The target is a Schlafen AlbA-2 domain-containing protein from Candidatus Desantisbacteria, possibly just one domain of it. The site consists mostly of loops, with some helix and strand, and is rich in charged and polar side chains. The binder is a 117-residue nanobody.

Target sequence: MFLLANQEDLEKLLTELKVLSKETEWVEFKVDHYDPQEIGEYISALSNSACLHHKEKGYLVFGIEDKTHNVMGTHIKPKQKKVRGEELEHWLARQLNPRIDFVIHEFPYSGQKKRQSISKTKGLMIAIIRN

Starting nanobody: QVQLVESGGGLVQPGGSLRLSCAASRSISSLYYAGWYRQAPGKERESVASHNDEGEALYADSVKGRFTISRDNAKNTVYLQMNSLKPEDTAVYYCTTRLKGSREDSWGQGTQVTVSS

Backbone model:
């Protein structure tokens, strides 16, 4: 059901998402702060917004500054982080009613090469949400 | 639900240092996130540094190597050590945190940092 993507494809996708208008309703950028309940609410809202705009997918990205689109990285580990003993990604899937299909990728990103010769790779997280 | 008060801002010459403090009204030993944002006149507010619940720090590329975020749980205080300051660091600096169990970020009122000769 879910599309699996390699690191190179995810980096290309992120680059495309960053050039979209900052008011794009099916894409949400966050840096590193989260509440598990809010992540679920974002997934639901992005699924609806994608549908309303005739997009196949919504995107929730952690590690990107919302206003500037600067790459900050994130330490969120959805496959390791627990909510009352349950893995975060599994907990999210169970909380969404009606069910929303999504897949979470954690990937390194090093796309900032203009200011300094080598930007350090930063870990990002993207949830790809099917409407 | 936590009140945050920043201090330590001021006027400093290029190359100088400042340490910002952010005093919290209750314990910060159990948080999702603590961080510093800044906003220069006419610009969007941007993240500068953050500290997660595992003690890992993130920095904007523009300040990495010059700024250090830290916290002292005994004093309920988050710090931003700013070294090698540049005129482009001039901004109002805001402290923010989210305690575990909270649904909202808490924000301070901000402290002005001005880097000028």
């Amino acid at each position: 059901m879910f599309l699996l993507a390699n690191q190179e494809d995810l980096e290309k996708l992120l680059t495309e998402l960053k050039v979209l208008s900052k008011e794009t309703e099916w894409v949400e950028f966050k840096v590193d702060h989260y509440d598990p309940q809010e992540i679920g609410e974002y997934i639901s809202a992005l699924s609806n917004s994608a549908c309303l705009h005739h997009k196949e997918k919504g995107y929730l990205v952690f590690g990107i500054e919302d206003k500037t689109h600067n790459v900050m990285g994130t330490h969120i580990k959805p496959k390791q982080k627990k909510v009352r003993g349950e893995e975060l990604e599994h907990w999210l899937a169970r909380q969404l009613n009606p069910r929303i299909d999504f897949v979470i990728h954690e990937f390194p990103y090093s796309g900032q090469k203009k200011r300094q010769s080598i930007s350090k790779t930063k870990g990002l997280m993207i949830a790809i949400i099917r409407n | 639900q936590v009140q945050l008060v920043e201090s330590g801002g001021g006027l400093v010459q290029p190359g100088g240092s400042l340490r910002l403090s952010c005093a919290a009204s209750r314990s910060i030993s159990s948080l999702y996130y603590a961080g510093w944002y800044r906003q220069a006149p006419g610009k969007e507010r941007e993240s500068v540094a953050s500290h997660n619940d595992e003690g890992e720090a993130l920095y904007a590329d523009s300040v990495k190597g010059r700024f250090t975020i830290s916290r002292d749980n005994a004093k309920n205080t988050v710090y931003l050590q700013m070294n090698s300051l540049k005129p482009e660091d001039t901004a109002v600096y805001y402290c923010t945190t989210r305690l575990k169990g909270s649904r909202e970020d808490s924000w301070g009122q901000g402290t002005q940092v001005t880097v000028s000769s």

Numbering runs sequentially along each chain, not by an antibody scheme. All structures and binding outcomes here are computed predictions, not measurements. Each trial makes replacements in the binder's parent sequence, the best design up to that point.

## Trial 1: A34M

Q: Binder A34, in CDR1, has no steady contact with the target. What does A34M do?

A: The variant is predicted to bind more tightly and becomes the parent sequence. M34 makes no steady contact either, so the contacts do not explain the gain.

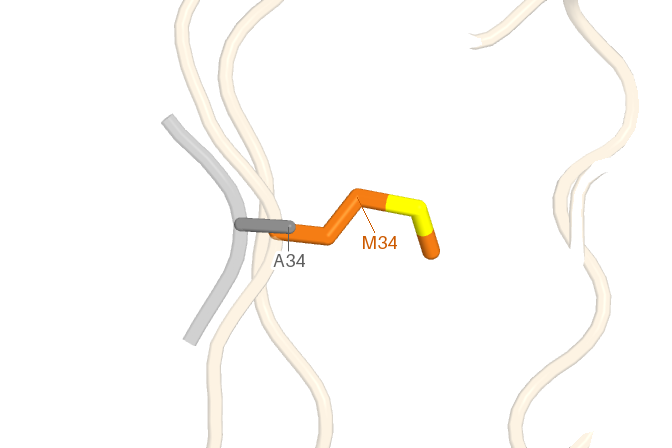
A34M has no target residue close enough to draw; close-ups show the old side chain in gray, the new one in orange and target residues in blue. The close-ups each come from a single predicted structure, whose polar contacts are dashed; the text counts only contacts that most of the models share.

## Trial 2: R103V

Q: Binder R103, in CDR3, rests against target Q37 and forms a salt bridge with target E41. How does R103V fare?

A: By the model, it is far less likely to bind, and it is dropped. No reliable pose emerges. Valine is short and uncharged, so the loss of the salt bridge is a likely cause.

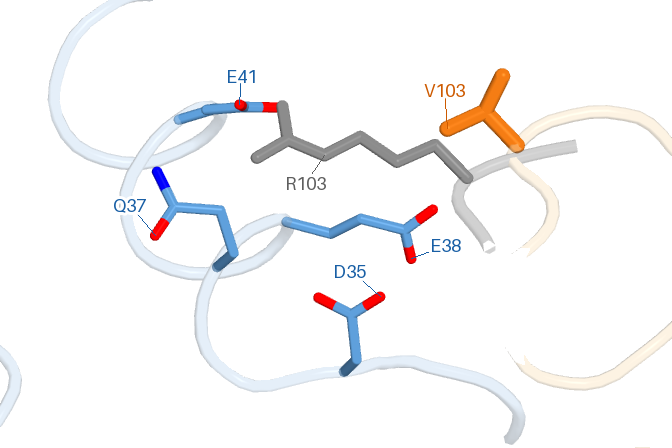
R103V is shown with target D35, Q37, E38 and E41.

## Trial 3: Y32Q

Q: Binder Y32, in CDR1, lies against target D35 and hydrogen-bonds to it. What follows from Y32Q?

A: Predicted binding is about the same, and the parent stays. Q32 only grazes target Y34, D35 and E38, while binder L58 loses touch with target T74. The tyrosine's hold on D35 seems dispensable.

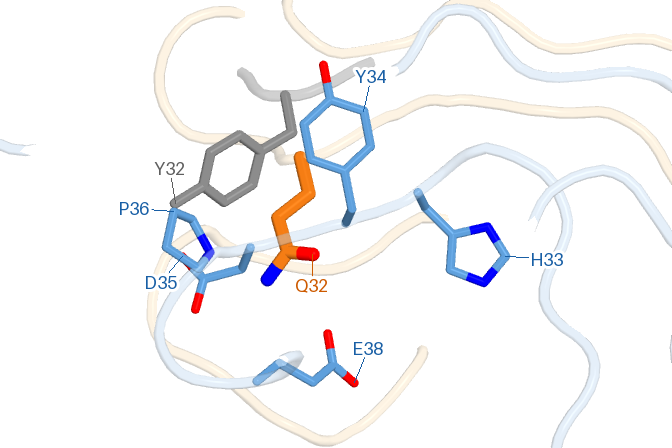
Y32Q is shown with target H33, Y34, D35, P36 and E38.

## Trial 4: E56T/L99A

Q: Binder E56, in CDR2, leans on target H75, while binder L99, in CDR3, has no steady contact. What happens with E56T/L99A?

A: The pair is predicted to bind more weakly and is discarded. The model cannot place it with confidence. Threonine may lack the reach for H75, or leucine may support CDR3, but the effects cannot be separated.

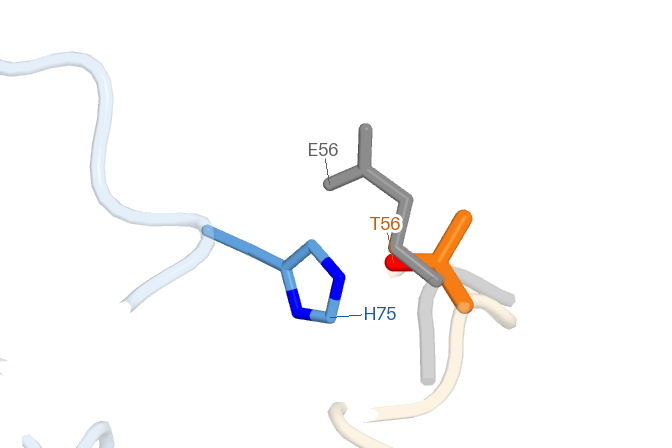
E56T is shown with target H75.

## Trial 5: Y59K

Q: Binder Y59, in CDR2, makes a backbone hydrogen bond with target K122. Does Y59K matter?

A: The model finds it about as likely to bind, so the parent is retained. K59 keeps the same bond, which evidently does not need an aromatic side chain.

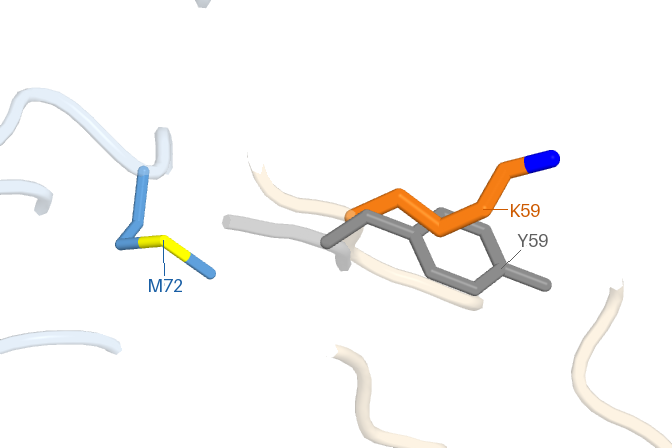
Y59K is shown with target M72.

## Trial 6: Y59F/R98P

Q: Binder Y59 has its backbone bond to target K122. Binder R98, in CDR3, contacts target Y34 and forms a salt bridge with target E38. What does Y59F/R98P do?

A: This variant is predicted to bind far more weakly and is set aside. Its pose is uncertain. Proline removes the charge that pairs with E38 and constrains the loop, making it the likelier cause, though neither replacement is tested alone.

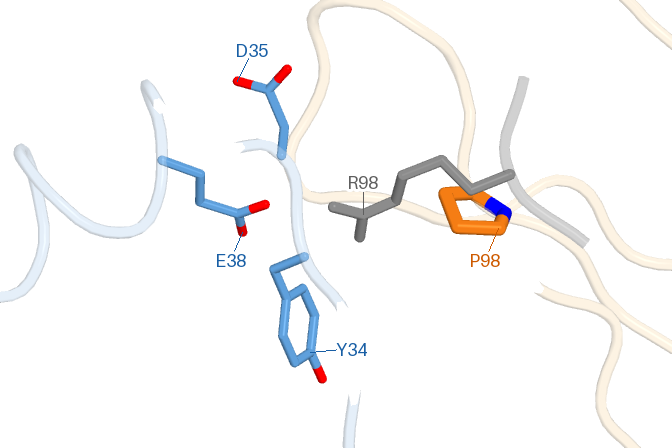
R98P is shown with target Y34, D35 and E38, the variant laid onto the parent's pose.

## Trial 7: Y59G

Q: With binder Y59 still bonded through the backbone to target K122, what is the effect of Y59G?

A: Binding becomes far less likely, by the model, and the parent stands. No convincing pose is found. Since lysine is tolerated here, glycine's flexibility or lack of a side chain may unsettle the backbone that meets K122.

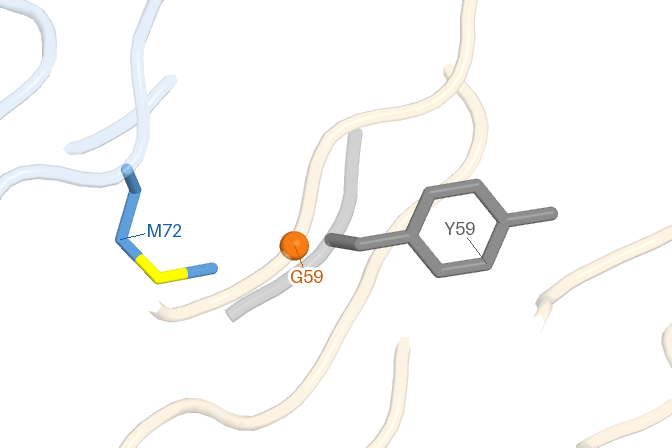
Y59G is shown with target M72.

## Trial 8: N52D

Q: Binder N52, in CDR2, only brushes target D32 and H75. How does N52D fare?

A: Tighter binding is predicted, and N52D is carried forward. D52 settles against target H75, and binder S50 and E56 gain hydrogen bonds to that histidine, although binder A60 loses contact with target M72. A small acidic group may suit the histidine and help organize CDR2 around it.

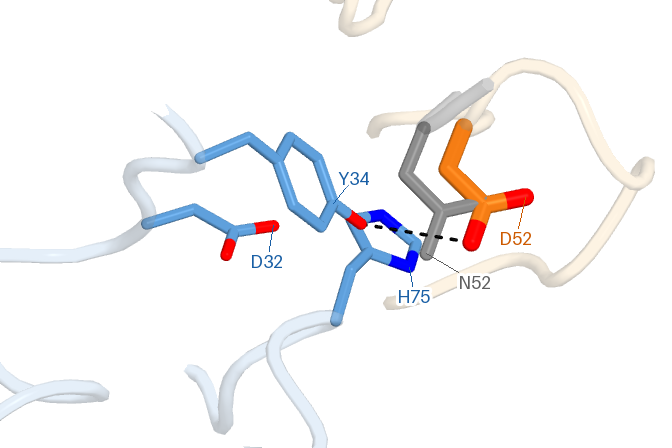
N52D is shown with target D32, Y34 and H75.

## Trial 9: L58P

Q: Binder L58, in CDR2, lies across target G73, T74 and H75. What comes of L58P?

A: It is less likely to bind, by the model, and is not kept. The binder takes a different pose, in which P58 touches only H75. Proline probably cannot cover this loop as leucine does, and it may distort the binder's backbone.

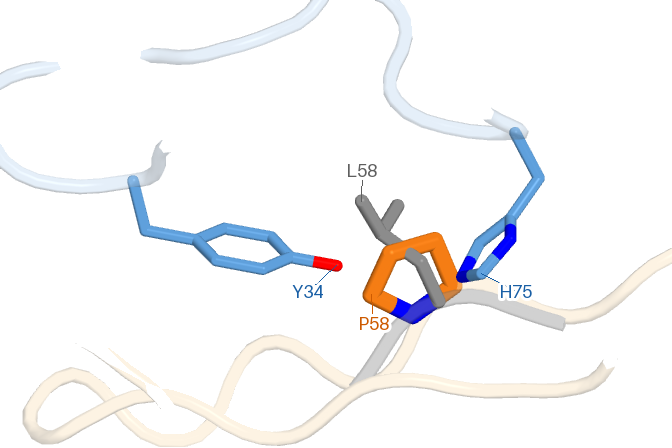
L58P is shown with target Y34 and H75, the old binder laid onto the new pose.

## Trial 10: R103N

Q: Binder R103 forms a salt bridge with target E41. What happens with R103N?

A: The prediction is weaker binding, so arginine stays. N103 makes only glancing contact with target E38. Together with the valine result, this suggests that the acidic helix favors a long, positive side chain, and that polarity alone is not enough.

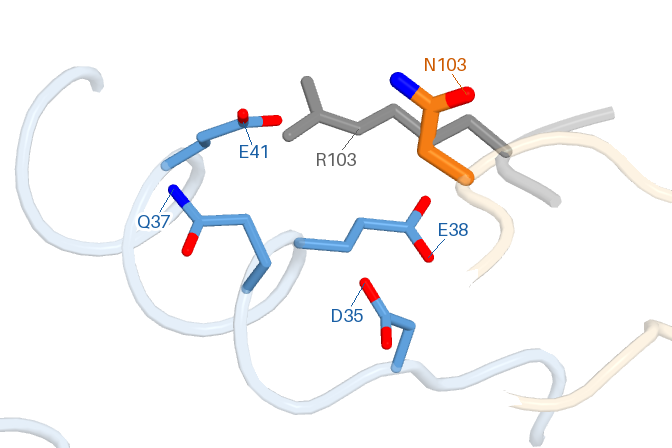
R103N is shown with target D35, Q37, E38 and E41.

## Trial 11: E56W

Q: Binder E56 now rests on target H75, hydrogen-bonds to it and forms a salt bridge with target K77. What does E56W do?

A: The variant is predicted to bind more weakly and is dropped. W56 hardly reaches H75, and the hydrogen bond and salt bridge are gone. Aromatic bulk appears to be a poor substitute for a carboxylate here.

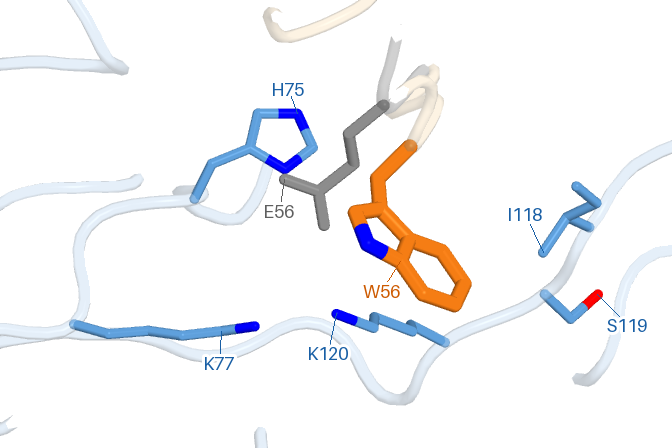
E56W is shown with target H75, K77, I118, S119 and K120.

## Trial 12: Y33S

Q: Binder Y33, in CDR1, has no steady target contact in the parent sequence. What follows from Y33S?

A: By the model, it is more likely to bind, and it becomes the parent. S33 hydrogen-bonds to target D32, makes a backbone hydrogen bond with target H33 and touches target H75. Binder Y32 gains a hydrogen bond to the backbone of target Y34, and binder T96 meets target H33. The smaller side chain probably lets CDR1 sit closer to this polar loop.

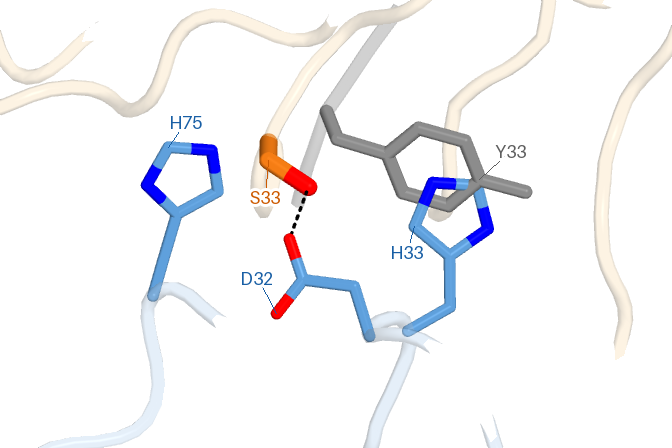
Y33S is shown with target D32, H33 and H75.

## Trial 13: D52E/L58V

Q: Binder D52 sits against target H75, and binder L58 spans target G73, T74 and H75. How does D52E/L58V fare?

A: Weaker binding is predicted, and the parent is unchanged. In a different pose, E52 forms a salt bridge with target K81, and V58 touches only H75. The longer acid, the shorter hydrophobic side chain or both may spoil the fit around the histidine.

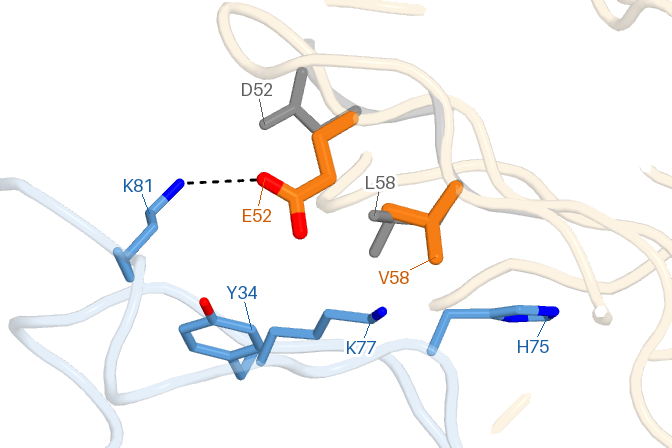
L58V and D52E are shown with target Y34, H75, K77 and K81, the old binder laid onto the new pose.

## Trial 14: Y32Q/E54Q

Q: Binder Y32 contacts target Y34 and D35 and hydrogen-bonds to the Y34 backbone. Binder E54, in CDR2, just skims target K81. What does Y32Q/E54Q do?

A: The pair is predicted to bind far more tightly and is carried forward. Q32 keeps the hydrogen bond and nestles against target H33 and Y34, while Q54 has no steady contact. Binder S33 gains a further hydrogen bond to target H33, and binder T96 loses its contact there. Y32Q alone made little difference in an earlier parent, so the gain may come from glutamine's fit beside S33, from removing the charge at 54, or from both.

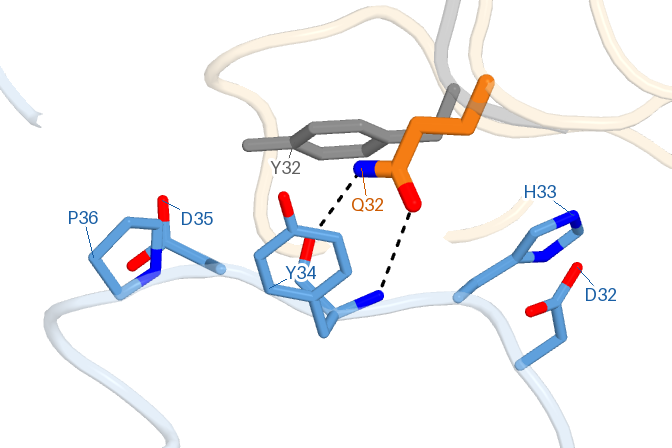
Y32Q is shown with target D32, H33, Y34, D35 and P36.

## Trial 15: D52N

Q: Binder D52 still lies against target H75. What is the effect of D52N in this parent?

A: The model makes it far less likely to bind, so aspartate stays. The pose shifts and N52 has no steady contact. Binder Q32 no longer rests against target H33 and Y34, and binder S33 loses its hydrogen bond to target D32. The two side chains are similar in size, so aspartate's charge probably helps seat both CDR1 and CDR2.

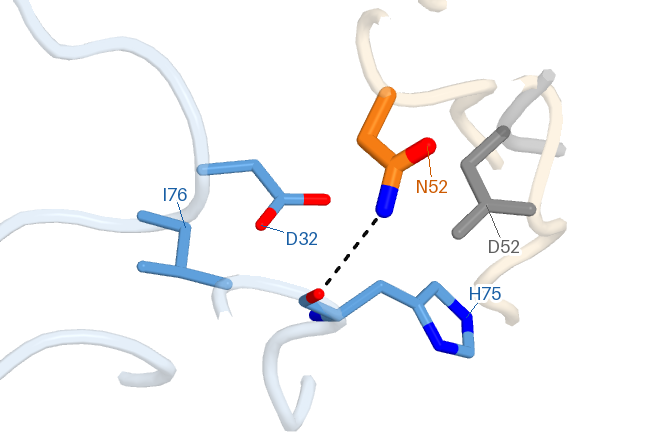
D52N is shown with target D32, H75 and I76.

## Trial 16: R98N

Q: Binder R98 lies along target H33 and Y34 and forms a salt bridge with target E38. What happens with R98N?

A: Far weaker binding is predicted, and the replacement is dropped. The model settles on no dependable pose. Asparagine likely lacks both the length to cover those rings and the charge to pair with E38.

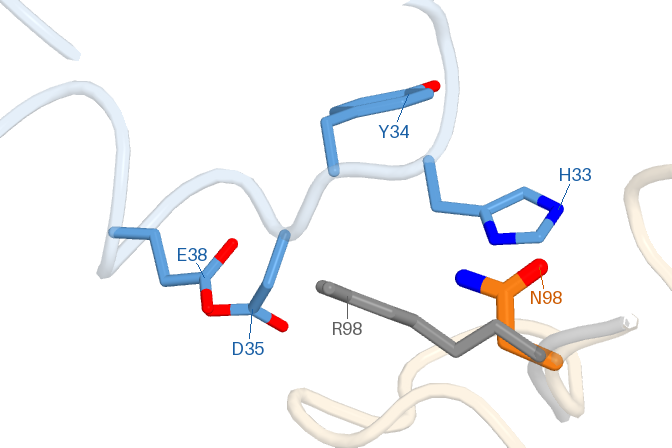
R98N is shown with target H33, Y34, D35 and E38, the variant laid onto the parent's pose.

## What the predictions favor

The best design comes from trial 14 and carries Y32Q/Y33S/A34M/N52D/E54Q. It is predicted to bind far more tightly than the starting nanobody, with a confidently modelled interface.

Final nanobody: QVQLVESGGGLVQPGGSLRLSCAASRSISSLQSMGWYRQAPGKERESVASHDDQGEALYADSVKGRFTISRDNAKNTVYLQMNSLKPEDTAVYYCTTRLKGSREDSWGQGTQVTVSS

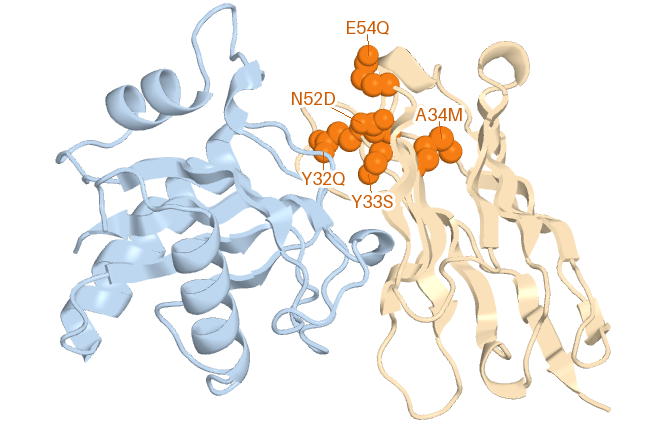
The final complex shows the target in pale blue, the binder in pale orange and the side chains that differ from the start as orange spheres.

Around target H75, the predictions favor aspartate at binder 52, glutamate at 56, which also pairs with target K77, and leucine at 58 across target G73 to H75. Against the target loop from D32 to Y34, they favor a small hydrogen-bonding serine at binder 33. Glutamine at 32 and 54 is favored as a pair, and methionine at 34 helps without a steady contact.

The target's acidic helix favors long, positive side chains, with binder R98 meeting E38 and binder R103 meeting E41. Target K122 pairs with binder D61, which is never varied, and makes a backbone bond with binder 59, where tyrosine or lysine serves.

The predictions argue against short, neutral side chains in place of either arginine, and against asparagine at binder 52, tryptophan at 56, proline at 58 and glycine at 59.